Side chain changes in an antibody against a Microvirga DUF1488 protein

A cysteine on a beta strand, with leucines nearby and charged residues at the margins, marks this site on the DUF1488 domain-containing protein from Microvirga. The binder was an antibody Fv.

Target sequence: MEATDLQIRLAHLAPGETLLLPVAKIEQAFHFYTAPEERRSAAVRLAELYQCSLTVCGPGGSQILFTRHEQLSPTNFA

Starting antibody: VH: EVKLVESGGGLGQPGGSLRLSCATSGFTFSDYFMNWARQPPGKALEWLGFIGDKDFDYTTEYSASVKGRFTISRDNSQGILYLQMNTLRAEDSATYYCARISQIALDYWGQGTSVTVSS VL: DVLMTQTPLSLPVSLGDQASISCRFSQSLLDEDLSLFIEWYLQKSGQSPKLLIYKASKRFSGVPDRFSGSGSGTDFTLKISRVEAEDLGVYYCFQAFGSSYTFGGGTKLEIK

Folding the sequences together gives this model.
């Protein structure tokens, strides 16, 4: 998986929707960074750019869940 | 309309095999994890396993109760989910359900198919 | 591993009552907030289970707002503000975290 493919996928999430991907494909998308910590950081920064959070889950921590943030009620800021 | 229909249930022999099918329609099958669960008569639901979507290269995970005996597979061209049940035991007697996984939830379920393993 | 306790096993009610069902996880998994992975299902007599609540508190499409889910960490609750006849059946909590997914033991909501 390319990092640009991940960007497109994240951009299509509606507020509150999730995208589940294998850690291995996220590591592949950011293989340009040699350190696993850097690859994880790059994935987190990309998620934040698209208003998503990132959660590690699944067997042996093998899954990454991206969650698009919920929108607040528009009347709450008056 | 999302539809899931299980079939292939019936009478099995201890140590024997059965293959269940789950025919799907109304969604892009390869984009979803699929799940098997079962319910023995008068008892609670039991999770059996899932098979991943295209992103996960259709990898599988199983509960400890069936790992090594049951195999989940999928035919993405026909939209059919399978459960191969080997080395059957009396405690495998149950109604078997397939379900779609979306947003990490079992959002649509089939009607179930009954399996009875003679003692 | 994960010890999941759903209570009560049987919940007799009158129509119009508030009902509350609990799902709790073992102390050995307390370092994680499971909210994203907690779901509630209703199985009416002779039917397949149906999704009610996902991510601990989000109602699935078509679920009436008398159903609400809450909780965090290891303690989760399903509430029904006014029980109707169509709400009778067996409720299951479910967790989709970690290597093994698990249903709770079920709570039978029935007329007393």

Every structure and outcome here was predicted by a model, and none was tested at the bench. HC and LC mark the antibody's heavy and light chains, each numbered sequentially, and residues without a chain label belong to the target. Each design was built on the best so far, called the parent sequence, and compared with it.

The first design changed LC serine 99 to aspartate in CDR-L3, where the serine had only grazed Pro59. With this change, the antibody was predicted to grip the target better. The aspartate rested against Pro59 and hydrogen bonded to the Gly60 backbone, probably because its longer side chain could reach that loop. This became the parent sequence.

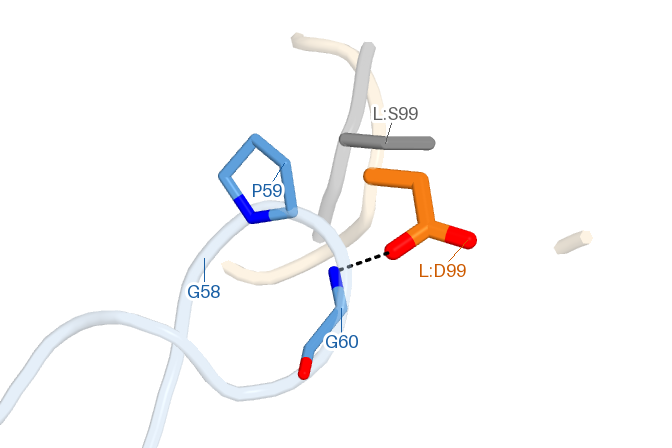
LC serine 99 (gray) to aspartate (orange), with target residues Gly58, Pro59 and Gly60 in blue. Throughout, dashed lines are the polar contacts of just the one model drawn; the text follows the consensus of the predictions, so the two can differ.

Next, HC aspartate 55 to glutamate was paired with LC lysine 58 to asparagine. The aspartate, in CDR-H2, had formed a salt bridge with Arg9, touched Leu21 and made a backbone hydrogen bond with Lys25. The lysine, in CDR-L2, had bonded to the Gly16 backbone and paired with Glu70. The modeled complex suggested much looser binding. The glutamate added a salt bridge to Lys25, but the asparagine made no lasting contact, the antibody shifted, and backbone hydrogen bonds to Thr18 and Gly58 disappeared. Those losses apparently outweighed the gain.

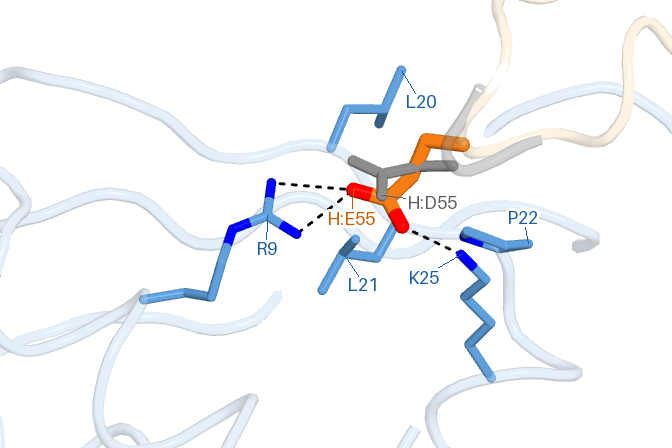
HC aspartate 55 to glutamate, near target Arg9, Leu21 and Lys25.

Another design combined LC phenylalanine 37 to methionine with LC aspartate 99 to threonine. The CDR-L1 ring had covered Thr55, Cys57 and Leu65, while the aspartate held Pro59 and Gly60. Predicted affinity fell sharply, and the antibody could not be placed reliably. Losing either the flat ring or the loop hydrogen bond could have been responsible.

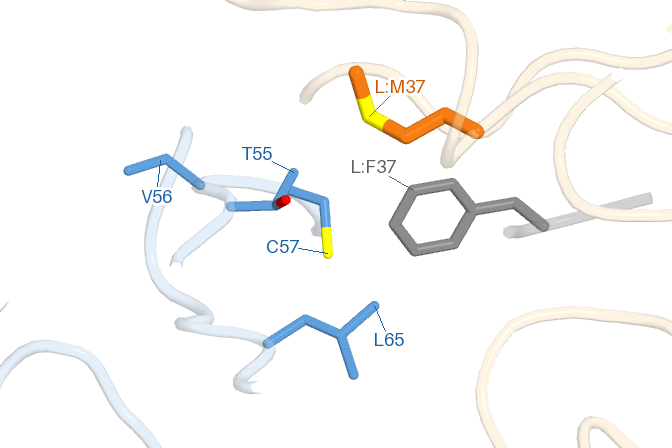
LC phenylalanine 37 to methionine, beside target Thr55, Cys57 and Leu65.

HC phenylalanine 56 to isoleucine replaced a CDR-H2 ring that lay against Leu20, Leu21, Pro22 and Gln63. This change was expected to make binding far weaker. No dependable binding arrangement emerged, which suggested that the patch needed the ring's shape as well as its hydrophobicity.

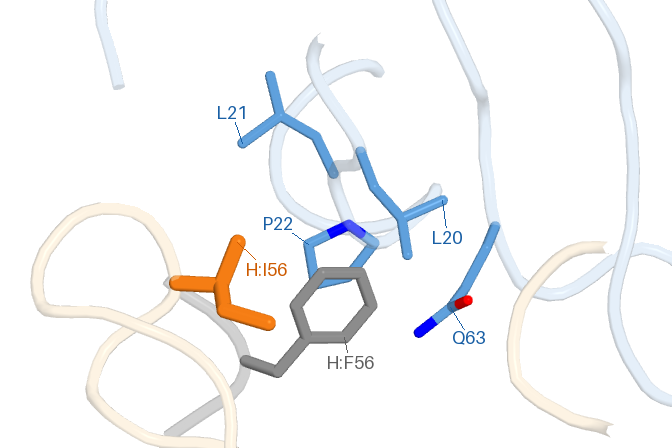
HC phenylalanine 56 to isoleucine, with target Leu20, Leu21, Pro22 and Gln63.

LC phenylalanine 97 to lysine altered a CDR-L3 residue that touched Cys57 and shared a backbone hydrogen bond with Gly58. In the model, the antibody appeared to bind about as tightly. The hydrogen bond was lost, but the lysine still leaned on Cys57, perhaps using its hydrocarbon stem in place of the ring. The change was not kept.

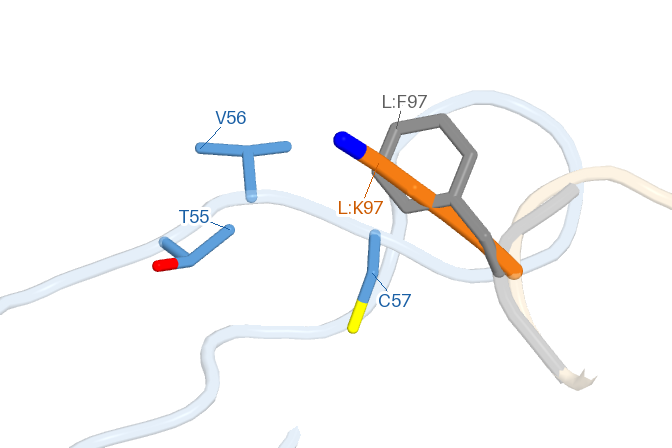
LC phenylalanine 97 to lysine, alongside target Thr55, Val56 and Cys57.

LC lysine 58 to asparagine was then tried alone, at the contact with Gly16 and Glu70. The computed grip was far worse. The asparagine only brushed Glu70, while HC Gln103 lost a hydrogen bond to Thr18, LC Leu36 left Leu65, and LC Phe97 lost its bond to Gly58. In this parent sequence, the lysine seemed to steady the wider interface.

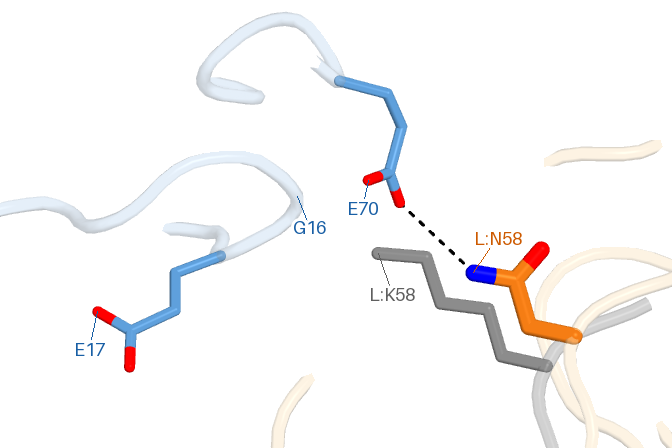
LC lysine 58 to asparagine, near target Gly16, Glu17 and Glu70.

HC aspartate 55 to glutamine came with HC phenylalanine 56 to isoleucine, covering the Arg9 salt bridge and the patch around Leu20. Modeling suggested much looser binding, with no trustworthy placement. The isoleucine had done that alone, so the cost of removing the charge remained unknown.

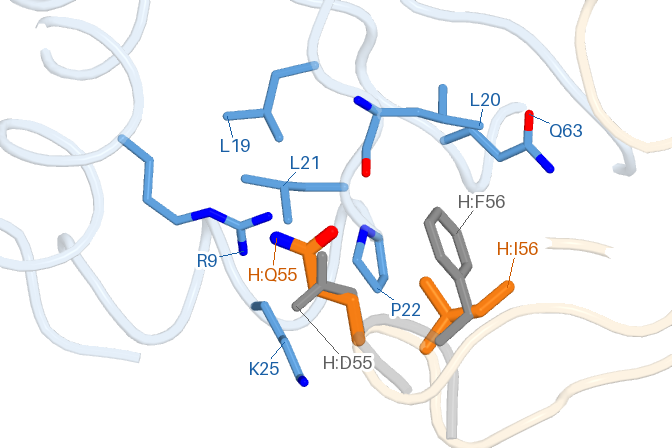
HC aspartate 55 to glutamine and HC phenylalanine 56 to isoleucine, overlaid on the parent's pose near target Arg9, Leu20, Pro22 and Lys25.

HC phenylalanine 56 to arginine was combined with HC glutamine 103 to leucine. The ring had occupied the Leu20 patch, and the CDR-H3 glutamine had hydrogen bonded to Thr18 and its backbone. Predicted affinity dropped steeply, and the complex was left uncertain. A charge among leucines and the loss of a hydrogen bonding amide were both plausible causes.

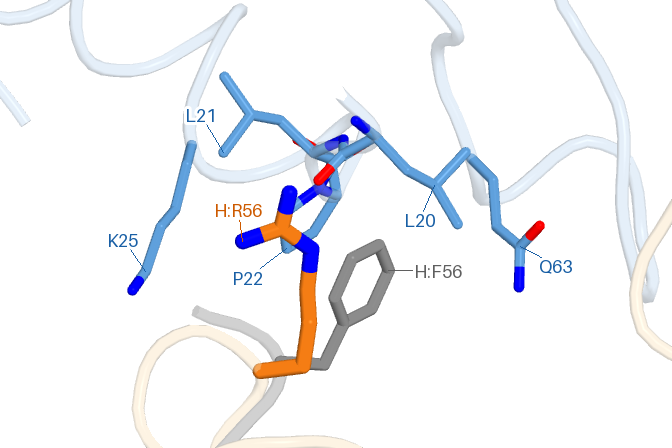
HC phenylalanine 56 to arginine, laid onto the parent's pose beside target Leu20, Pro22, Lys25 and Gln63.

HC phenylalanine 56 to tryptophan, on the same patch, accompanied LC lysine 55 to glutamate in CDR-L2, where the lysine had bonded to the Gly16 backbone and touched Thr18. The pair was expected to make binding far weaker, and the model settled on no clear orientation. Tryptophan may have been too bulky, or the problem may have been that glutamate cannot donate a hydrogen bond to a backbone carbonyl.

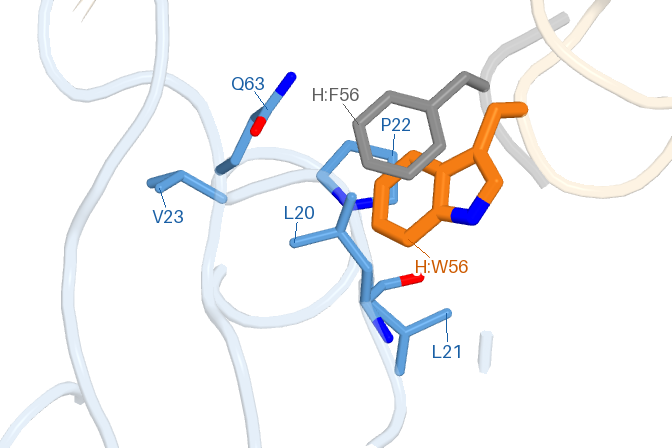
HC phenylalanine 56 to tryptophan, superimposed on the parent's pose with target Leu20, Pro22, Val23 and Gln63.

HC phenylalanine 56 to leucine was tried with LC glycine 98 to leucine. The ring had rested on the Leu20 patch, while the CDR-L3 glycine skimmed Gly58 and Pro59. The modeled antibody appeared to bind much less tightly and had no convincing position. Besides the missing ring, crowding at the former glycine may have contributed.

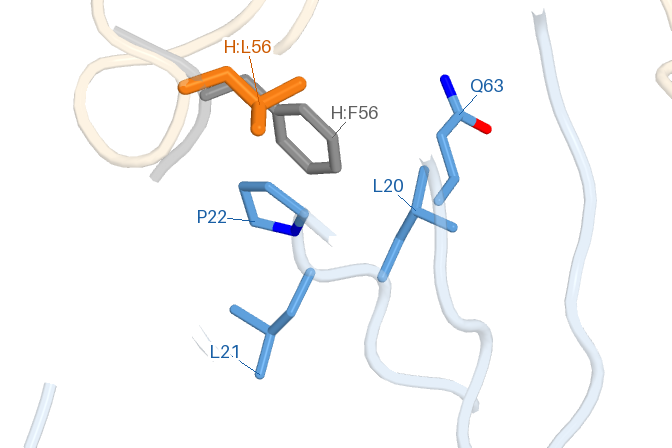
HC phenylalanine 56 to leucine, placed on the parent's pose against target Leu20, Leu21, Pro22 and Gln63.

HC aspartate 55 to glutamate returned, now with HC isoleucine 104 to leucine in CDR-H3. The aspartate had engaged Arg9, Leu21 and Lys25, and the isoleucine had touched Leu20 and Leu65. With both changes, the predicted grip improved. The glutamate formed salt bridges with both Arg9 and Lys25, although the leucine kept only Leu65, HC Phe33 left Leu20, and HC Gln103 lost its bonds to Thr18. The longer acid may have helped, but neither change was tested alone. Both entered the parent sequence.

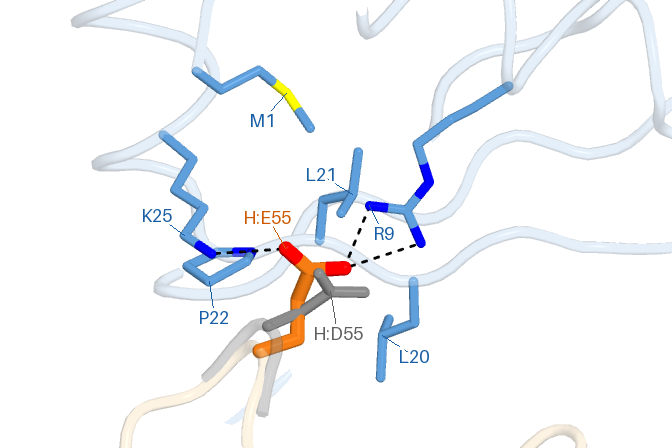
HC aspartate 55 to glutamate, among target Arg9, Leu21, Pro22 and Lys25.

LC lysine 58 to proline and LC glycine 98 to proline followed. The lysine had paired with Glu70, and the glycine lay lightly against Gly58 and Pro59. The model suggested far looser binding and offered no reliable complex. Proline restricts the backbone and could have distorted either loop.

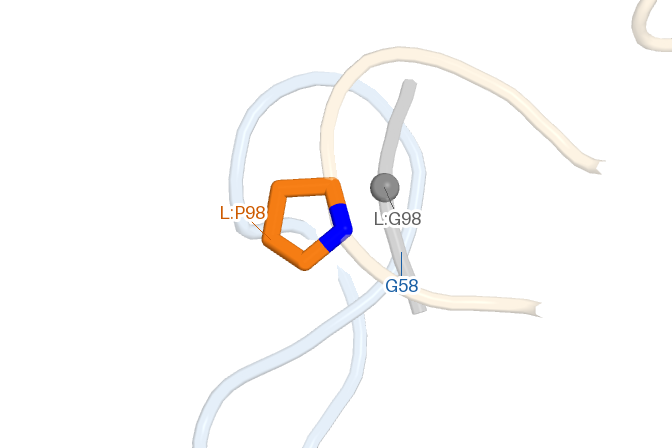
LC glycine 98 to proline, overlaid on the parent's pose next to target Gly58.

HC alanine 105 to arginine and LC alanine 96 to threonine changed CDR-H3 and CDR-L3 positions that had no consistent contact with the target. Computed affinity climbed. Neither new residue made a steady contact, so direct interactions did not explain the gain. However, HC Glu55 now touched Pro22, and HC Gln103 bonded to Thr18 and the Leu19 backbone, hinting that the loops had settled differently. Both changes were carried forward.

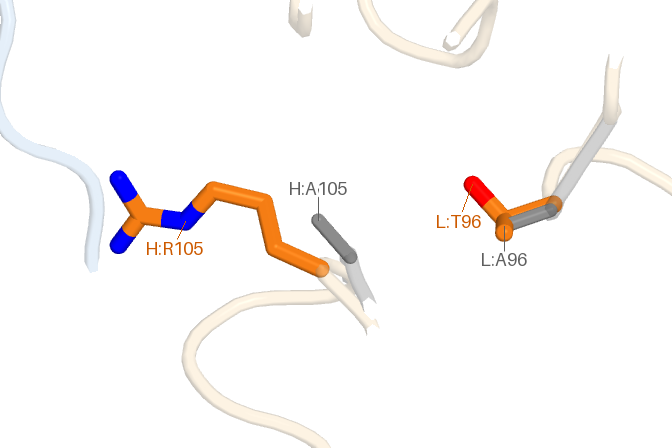
LC alanine 96 to threonine and HC alanine 105 to arginine, with no target residue near enough to draw.

LC lysine 58 to asparagine was next combined with LC phenylalanine 97 to lysine. The old residues had held Glu70 and the Cys57 to Gly58 stretch, respectively. Binding was expected to be little different. The asparagine scarcely reached Glu70, while the new lysine preserved the phenylalanine's contacts and added a hydrogen bond to the Val56 backbone. That bond might have offset a loss, or there might have been little to offset. The parent sequence stayed.

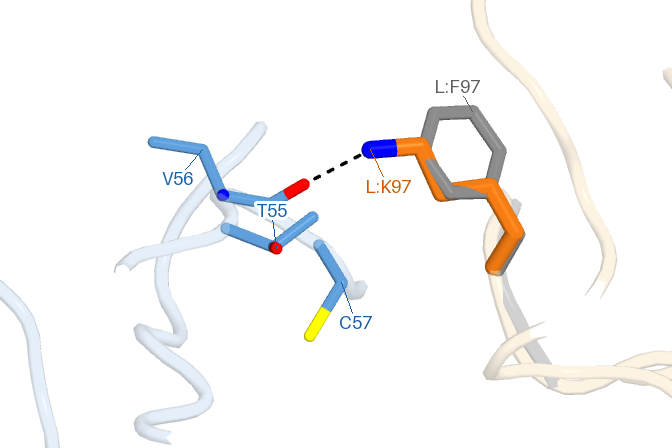
LC phenylalanine 97 to lysine, facing target Thr55, Val56 and Cys57.

LC lysine 58 to asparagine was also made alone in this parent sequence, again replacing the partner of Glu70. The antibody appeared in the model to bind about as tightly, with only a glancing contact left at Glu70. A previously costly change had become tolerable, possibly because the intervening changes secured the interface elsewhere. It was not kept.

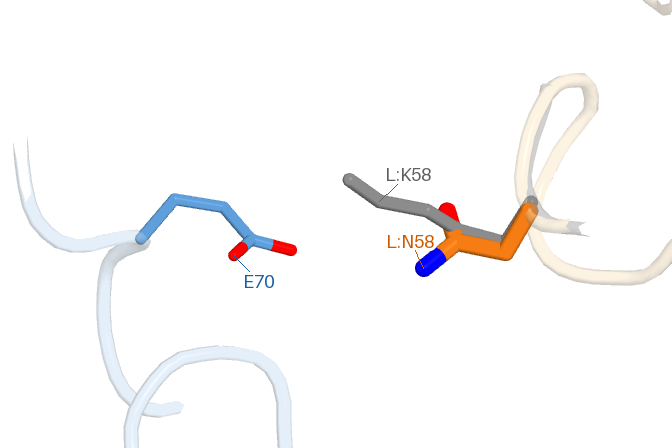
LC lysine 58 to asparagine, opposite target Glu70.

The best design carried HC Glu55, HC Leu104, HC Arg105, LC Thr96 and LC Asp99. It was predicted to bind far better than the starting antibody, with a confidently modeled interface.

Final sequence: VH: EVKLVESGGGLGQPGGSLRLSCATSGFTFSDYFMNWARQPPGKALEWLGFIGDKEFDYTTEYSASVKGRFTISRDNSQGILYLQMNTLRAEDSATYYCARISQLRLDYWGQGTSVTVSS VL: DVLMTQTPLSLPVSLGDQASISCRFSQSLLDEDLSLFIEWYLQKSGQSPKLLIYKASKRFSGVPDRFSGSGSGTDFTLKISRVEAEDLGVYYCFQTFGDSYTFGGGTKLEIK

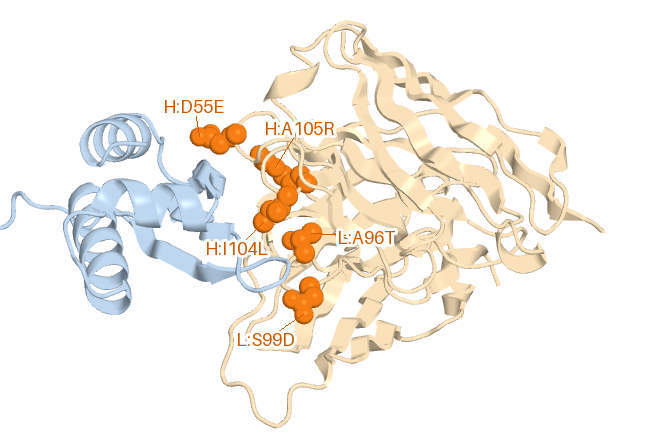
The whole final complex, with the target pale blue, the antibody pale orange and the changed side chains as orange spheres.

Overall, the predictions favored a hydrophobic center with polar anchors around it. The center placed HC Phe56 on the Leu20 to Pro22 stretch, LC Phe37 over Cys57 and Leu65, and an aliphatic side chain at HC 104. Around it, they favored an acid at HC 55 reaching Arg9 and Lys25, an aspartate at LC 99 for the Gly60 backbone, and hydrogen bonding side chains at HC 103 and LC 55, though several of these preferences rested on paired changes. HC Arg105 and LC Thr96 helped as a pair without steady target contact. LC 97 accepted phenylalanine or lysine, and LC Lys58 could give way to asparagine only in the improved background. The predictions argued against replacing HC Phe56, since every design that did so fared much worse, and less directly against leucine or proline at LC Gly98.